# Tuning an antibody Fv against a GNAT-family N-acyltransferase

The target is a predicted N-acyltransferase of the GNAT family from Chitinophagaceae, and its sequence here may cover just one domain. The site combines a helical surface with neighbouring loops and strands, offering both hydrophobic and acidic side chains.

Target sequence: MAIQIIDYGSEAYMQMLQLRHQILRKPLGLELSKRDTVEDESDILIGCFESDKIMGCCMLKKMDAGSMRLRQMAVHSGLQGKGVGRALVGFAETIALDFGYGHMILHARNSAVGFYQKLGYQVFGEPFTEVSLPHRLMEKRLERLL

Starting antibody Fv: VH: QVQLQESGPGLVKPSETLSLTCTVSGFSVSGNIWHWVRQAPGKGLEWLGVIVLNRITFYNTPFTSRLTISVDTSKNQFSLKLSSVTAADTAVYYCARGEGITIKHWGQGTLVTVSS VL: EIVLTQSPDFQSVTPKEKVTITCRASQSVKKYLHWYQQKPDQSPKLLIKHASTLISGIPSRFSGSGSGTDFTLTINSLEAEDAATYYCQQSNRVPRTFGQGTKLEIK

Predicted starting complex, target first:
Amino acid sequence: MAIQIIDYGSEAYMQMLQLRHQILRKPLGLELSKRDTVEDESDILIGCFESDKIMGCCMLKKMDAGSMRLRQMAVHSGLQGKGVGRALVGFAETIALDFGYGHMILHARNSAVGFYQKLGYQVFGEPFTEVSLPHRLMEKRLERLL
Amino acid sequence: QVQLQESGPGLVKPSETLSLTCTVSGFSVSGNIWHWVRQAPGKGLEWLGVIVLNRITFYNTPFTSRLTISVDTSKNQFSLKLSSVTAADTAVYYCARGEGITIKHWGQGTLVTVSS
Amino acid sequence: EIVLTQSPDFQSVTPKEKVTITCRASQSVKKYLHWYQQKPDQSPKLLIKHASTLISGIPSRFSGSGSGTDFTLTINSLEAEDAATYYCQQSNRVPRTFGQGTKLEIK
């Protein structure tokens, strides 16, 4: 299992699109489109691979004031609960620190709040709806481990 | 096993639209990454474009205004249309399947000649 | 666009010799460089993926190496059936690009 940065438009990126559709859009009766991918070019794209097959992914969007937003977290259905998500978040936090960002934010579905809390994230702000599902803002201050 | 077969007219007049279909056997056209590649006589391979999720396309820069790649799930096919062709578009055209991070499965190719 | 430049363009070789083909990328493609063999009137055939991973069913006399911008395909003991044109191809960026090809002929 290898975690790495994916280049926009690579074959690995094509696999990332397939996984995001399968996990995040298809269950809601939604589709990814070309327009949905336009923002991806400026984001840091992260994939977890086994034998050249994508197993999980996430993305980092640079925000104002030294913050990054973790988005598009997707783990292959057969691997959920096996630590792939934790490994992706840990890698993303390291990348954010390497880029000089000390604050991570994300939009968690209510069902995922517990997962991020175990990783040191705290809920903030008001509940909101995104893609017709209830969500919470969550954040973490990042520190280099010494 | 996976089989890919190109089909379409072998002769196309200048200024018209070149139209090819790739018929997929062995598994669904859905859920795969599909490429078109061509090779002019005596020349090297040229990548034309890719379609993923049946609708998200990326085209090689010279072709962005002329090329359309699409999927027909009911026929288990994907296709290429190249508009406003010239003699420079004469080539063997290959359909291909992306596997993992590579292009592994290729059709046998079909020659398309652009001539009056 | 990432330009791939192969060397040599053409080589006439004797059976059982070692053959080396190089591919230089205009910018890093990491490990996402692949090698194809194309015989006359045939479709390209994938030999090596990810710079150095031999495809199942390809003879072990073929090997690949490199990363970043400089890559090499090696045929350690050439056989007559290896006469073909060889292409490198990158999948790190859109557009996908191929090298110009290296034609090997048997003396």

All structures and binding outcomes described here are computed, not measured. Numbering runs sequentially along each chain rather than following an antibody scheme. Each step is compared with the baseline, the best design up to that point.

## Step 1: heavy-chain V52Q

Is heavy-chain V52Q favourable or unfavourable for binding?

Prediction: Strongly unfavourable. This CDR-H2 valine rests against target M14 and Q18. The glutamine variant has no reliable modelled pose, but a longer, polar side chain plausibly fits poorly against the helix. Valine stays.

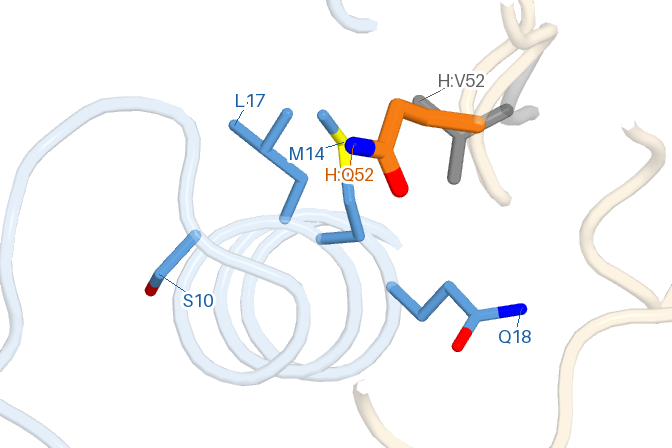
Heavy-chain V52Q overlaid on the baseline pose, with the old side chain gray, the new one orange, and target M14, L17 and Q18 blue. Throughout, dashed lines are the polar contacts of just the one model drawn; the text counts only contacts that most of the models share.

## Step 2: light-chain V94E

Is the light-chain V94E variant a poorer binder than the baseline?

Prediction: Yes, much poorer. In CDR-L3, valine lies against target G9, whereas the variant cannot be placed with confidence. Glutamate may be unwelcome because it brings negative charge near target D7 and E11. The mutation is dropped.

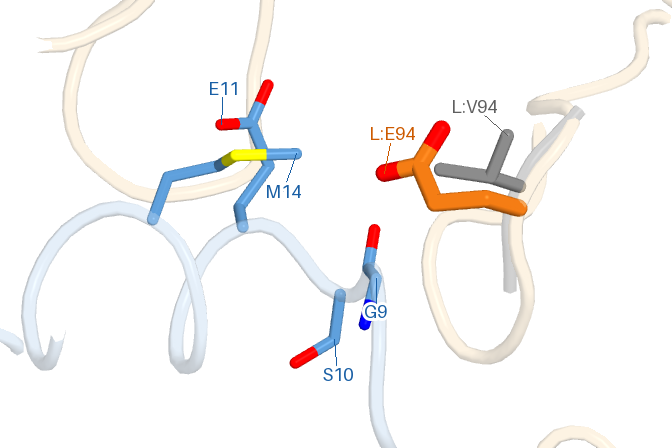
Light-chain V94E overlaid on the baseline pose, beside target G9, S10 and E11.

## Step 3: heavy-chain L53F and R55Y

Do heavy-chain L53F and R55Y leave binding better or worse?

Prediction: Far worse. In CDR-H2, the leucine nestles among target L17, Q18, H21 and L32, while the arginine only grazes target E31 and L32. Aromatic rings might crowd this patch, but the variant's pose is uncertain and neither mutation can be blamed alone. Neither is kept.

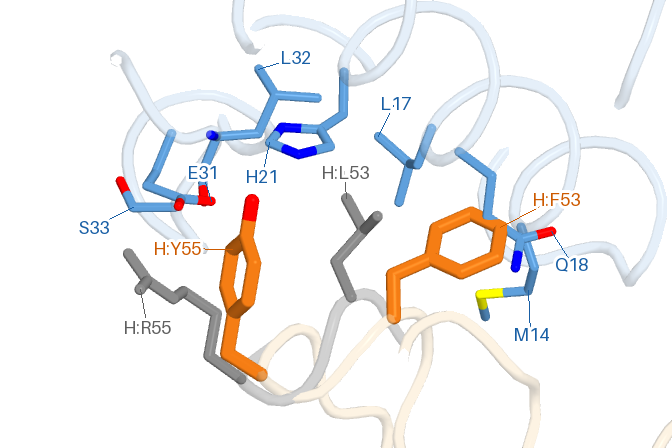
Heavy-chain L53F and R55Y overlaid on the baseline pose, near target L17, Q18, H21, E31 and L32.

## Step 4: heavy-chain F58I

Where does the heavy-chain F58I variant land relative to the baseline?

Prediction: Far below it. The CDR-H2 phenylalanine contacts target Y8 and M14, and no dependable pose emerges with isoleucine. Both are hydrophobic, so the ring's reach or flat shape probably matters. Phenylalanine remains.

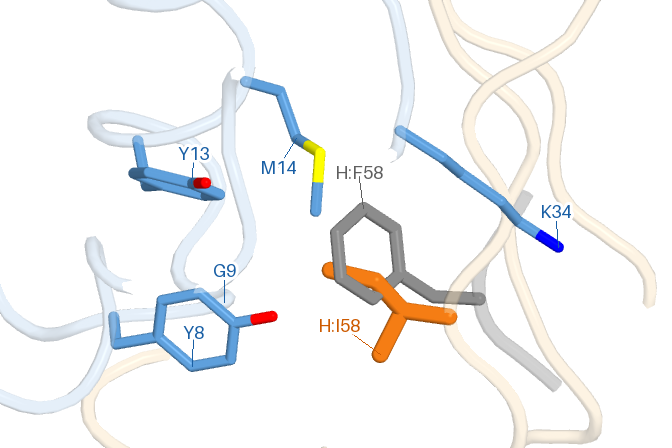
Heavy-chain F58I with target Y8, G9 and M14.

## Step 5: heavy-chain I101V and light-chain R96S

Is heavy-chain I101V with light-chain R96S affinity-enhancing, affinity-reducing or affinity-neutral?

Prediction: Affinity-reducing. The CDR-H3 isoleucine touches target E11. The CDR-L3 arginine forms a salt bridge with that glutamate, packs against target S10 and E11, and hydrogen-bonds to the target G9 backbone. Shortening both may leave the interface underfilled, though the new contacts are uncertain and the effects cannot be separated. The baseline stands.

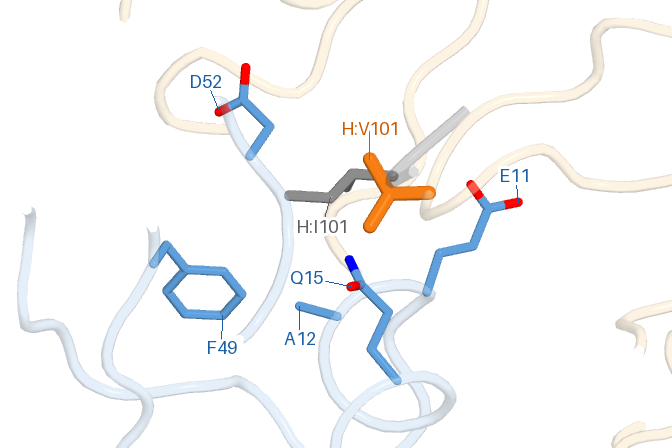
Heavy-chain I101V with target E11, A12, Q15 and D52.

## Step 6: heavy-chain L53Q

Does the heavy-chain L53Q variant retain, exceed or fall short of the baseline's binding?

Prediction: It falls far short. Leucine's partners include the nonpolar target L17 and L32, which a polar amide would presumably cover less well. The variant gives no trustworthy pose to confirm this, and leucine is retained.

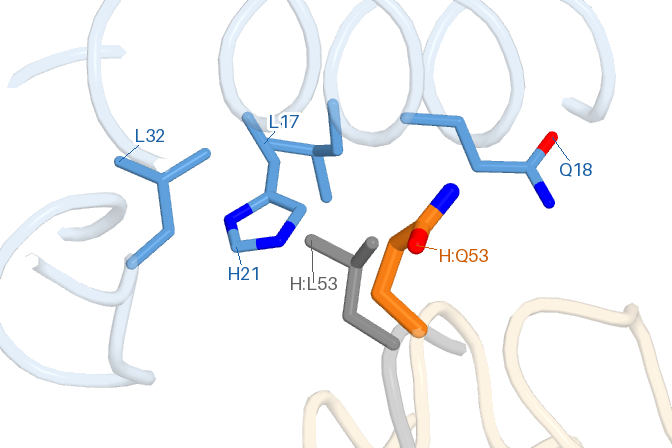
Heavy-chain L53Q overlaid on the baseline pose, among target L17, Q18, H21 and L32.

## Step 7: heavy-chain I56Y

Is heavy-chain I56Y a favourable or an unfavourable mutation?

Prediction: Highly unfavourable. This CDR-H2 isoleucine fits against target L17, L32, S33 and K34. Tyrosine's placement is unresolved, but its long, rigid ring may not suit the same space. Isoleucine stays.

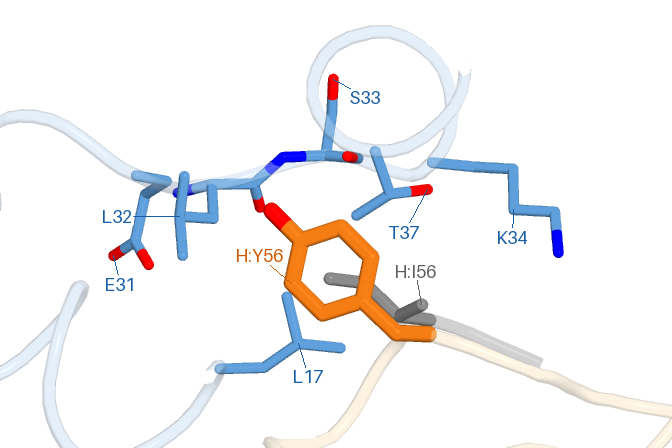
Heavy-chain I56Y overlaid on the baseline pose, near target L17, L32, S33 and K34.

## Step 8: heavy-chain R55N and G98S

Do heavy-chain R55N and G98S make a poorer binder than the baseline?

Prediction: No, a better binder. Asparagine, like the arginine before it, only skims target E31 and L32. In CDR-H3, serine brushes target E11, where glycine has no consistent contact. Meanwhile, heavy-chain I56 loses its packing with target L17, and light-chain R96 its packing with target E11.

These contacts do not explain the gain, and neither mutation can take sole credit. Both enter the baseline.

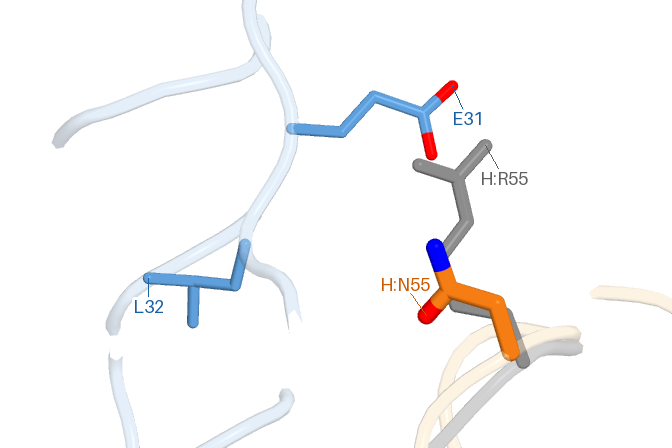
Heavy-chain R55N beside target E31 and L32.

## Step 9: heavy-chain I56D

Does heavy-chain I56D leave the antibody binding better or worse?

Prediction: Much worse. In the updated baseline, isoleucine contacts target L32, S33, K34 and T37. The aspartate variant lacks a convincing pose, perhaps because it trades nonpolar surface for a charge that is costly to bury. It is set aside.

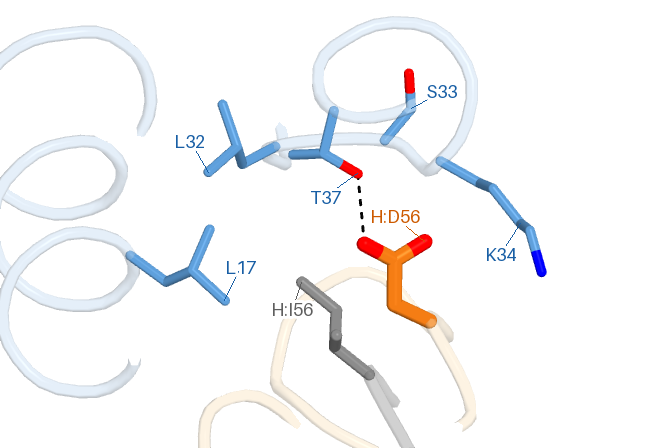
Heavy-chain I56D with target L32, S33, K34 and T37.

## Step 10: heavy-chain I56T

Where does heavy-chain I56T place the design relative to the baseline?

Prediction: Far below it. Threonine touches and hydrogen-bonds to target T37 but gives up isoleucine's contacts with target L32, S33 and K34. Heavy-chain N55 gains a hydrogen bond to the target L32 backbone, and heavy-chain F58 gains packing with target G9.

Against that, heavy-chain L53 loses its packing with target Q18, heavy-chain T57 its backbone hydrogen bond to target K34, and light-chain K30 its salt bridge with target D7. The new hydrogen bonds apparently cannot replace isoleucine's fit, so the baseline holds.

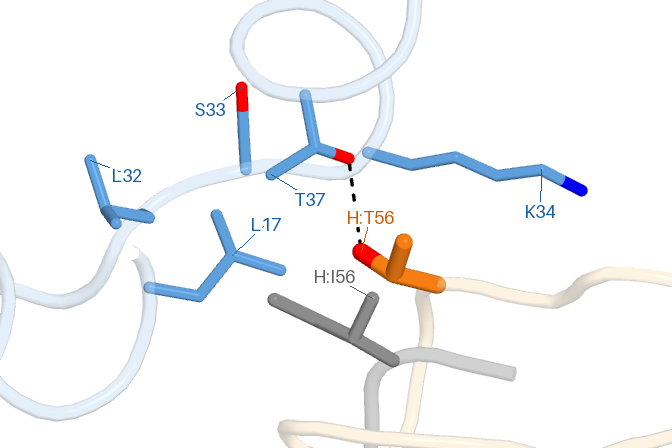
Heavy-chain I56T with target L32, S33, K34 and T37.

## Step 11: heavy-chain I56W

Does heavy-chain I56W enhance affinity, reduce it or leave it unchanged?

Prediction: It sharply reduces affinity. Isoleucine's packing against target L32, S33, K34 and T37 gives way to an uncertain pose. Tryptophan offers ample hydrophobic surface, which suggests that size and shape matter here too. Isoleucine is kept.

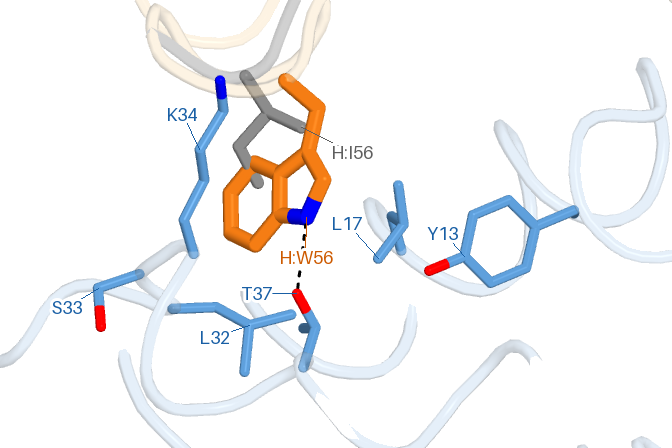
Heavy-chain I56W with target Y13, L17, L32, K34 and T37.

## Step 12: heavy-chain I101Q

Does the heavy-chain I101Q variant match, exceed or fall short of the baseline's binding?

Prediction: It greatly exceeds it. Where isoleucine packs only against target E11, glutamine also reaches target A12 and D52 and hydrogen-bonds to the latter's backbone. Heavy-chain H35 recovers a hydrogen bond to target E11 seen in the starting design. A longer side chain with an amide tip seems well matched to this polar region, and the mutation is carried forward.

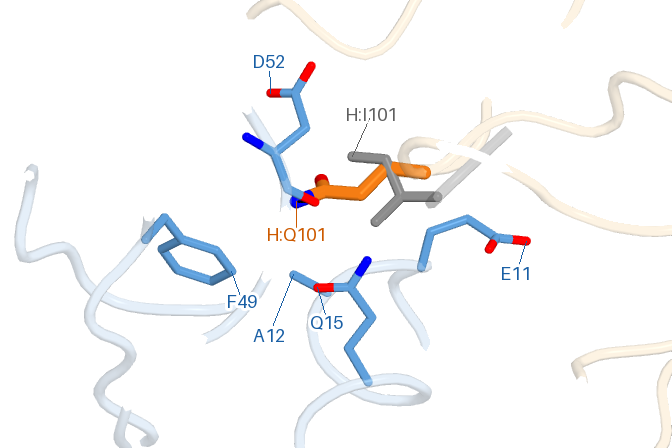
Heavy-chain I101Q with target E11, A12, Q15 and D52.

## Step 13: light-chain R96F

Is light-chain R96F favourable or unfavourable for binding?

Prediction: Favourable. Arginine's salt bridge with target E11 and hydrogen bond to target G9 disappear, while phenylalanine lies against target S10, E11 and M14. Elsewhere, heavy-chain V50 now touches target M14, heavy-chain Q101 hydrogen-bonds to target Q15, and the backbones of light-chain V94 and target G9 share a hydrogen bond.

The salt bridge thus looks dispensable in this design, perhaps because the ring fills space that the serine of step 5 could not. Phenylalanine joins the baseline.

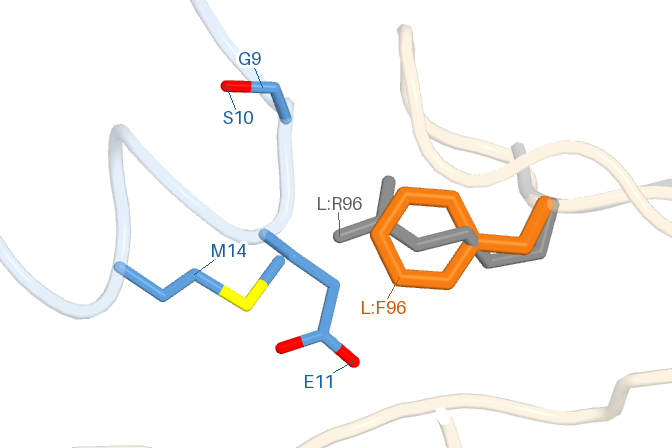
Light-chain R96F with target G9, S10, E11 and M14.

## Step 14: light-chain K30N

Does light-chain K30N give a poorer binder than the baseline?

Prediction: No, a roughly equivalent one. In CDR-L1, lysine's salt bridge with target D7 becomes a hydrogen bond from asparagine, so a neutral polar partner appears sufficient. With no clear gain, lysine stays.

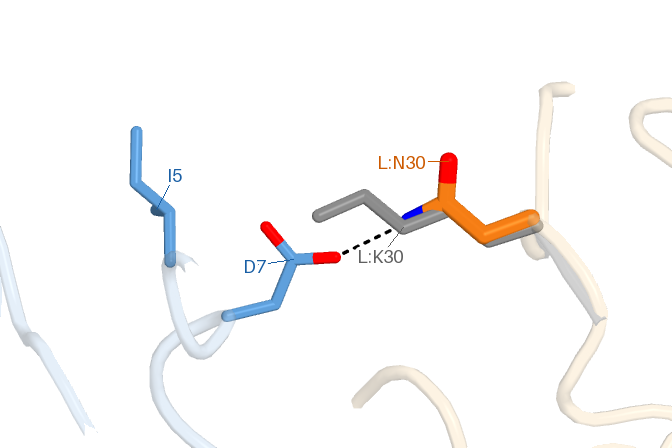
Light-chain K30N beside target I5 and D7.

## Step 15: heavy-chain I103F

Is binding better or worse with heavy-chain I103F?

Prediction: Worse. This CDR-H3 isoleucine has only glancing contact with target E11, and phenylalanine makes no lasting contact with the target. Heavy-chain N55 switches its hydrogen bond from the target L32 backbone to target E31, and heavy-chain I56 loses packing it has regained with target L17.

Target E11 gains packing from heavy-chain S98 and a backbone hydrogen bond from heavy-chain Q101, but loses its hydrogen bond with heavy-chain H35. The larger ring may act indirectly by shifting the loops. It is not kept.

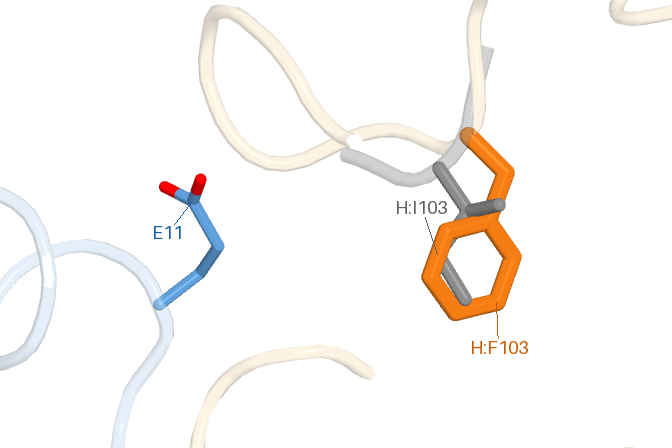
Heavy-chain I103F with target E11.

## The resulting design

The best design is the one from step 13, carrying heavy-chain R55N, G98S and I101Q with light-chain R96F. It is predicted to bind far better than the start, and its interface is modelled with confidence.

Final sequence: VH: QVQLQESGPGLVKPSETLSLTCTVSGFSVSGNIWHWVRQAPGKGLEWLGVIVLNNITFYNTPFTSRLTISVDTSKNQFSLKLSSVTAADTAVYYCARSEGQTIKHWGQGTLVTVSS VL: EIVLTQSPDFQSVTPKEKVTITCRASQSVKKYLHWYQQKPDQSPKLLIKHASTLISGIPSRFSGSGSGTDFTLTINSLEAEDAATYYCQQSNRVPFTFGQGTKLEIK

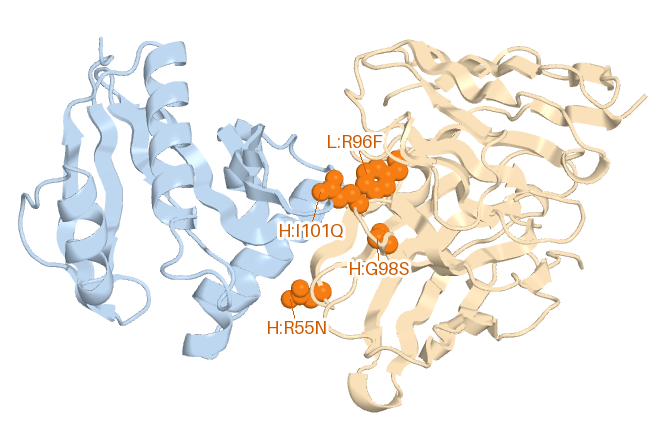
The whole final complex, with the target pale blue, the binder pale orange and side chains that differ from the start as orange spheres.

## What this target wants from a binder

The predictions favour closely fitted hydrophobic side chains in CDR-H2, facing the patch around target M14, L17, Q18 and L32. Keep heavy-chain V52, L53, I56 and F58. Avoid glutamine at the first two, aromatic or small polar replacements for the isoleucine, and isoleucine in place of the phenylalanine.

Around target E11, they favour a mix of hydrogen bonding and packing. Heavy-chain Q101 extends an amide to target Q15 and the D52 backbone, while light-chain F96 supplies an aromatic face. Small polar residues at heavy-chain 55 and 98 are supported as a pair, hydrogen-bonding in the final model to the target L32 backbone and target E11, respectively.

Opposite target D7, lysine and asparagine are predicted to serve about equally at light-chain 30. Glutamate at light-chain 94 and phenylalanine at heavy-chain 103 are expected to weaken binding, so valine and isoleucine remain the favoured choices there.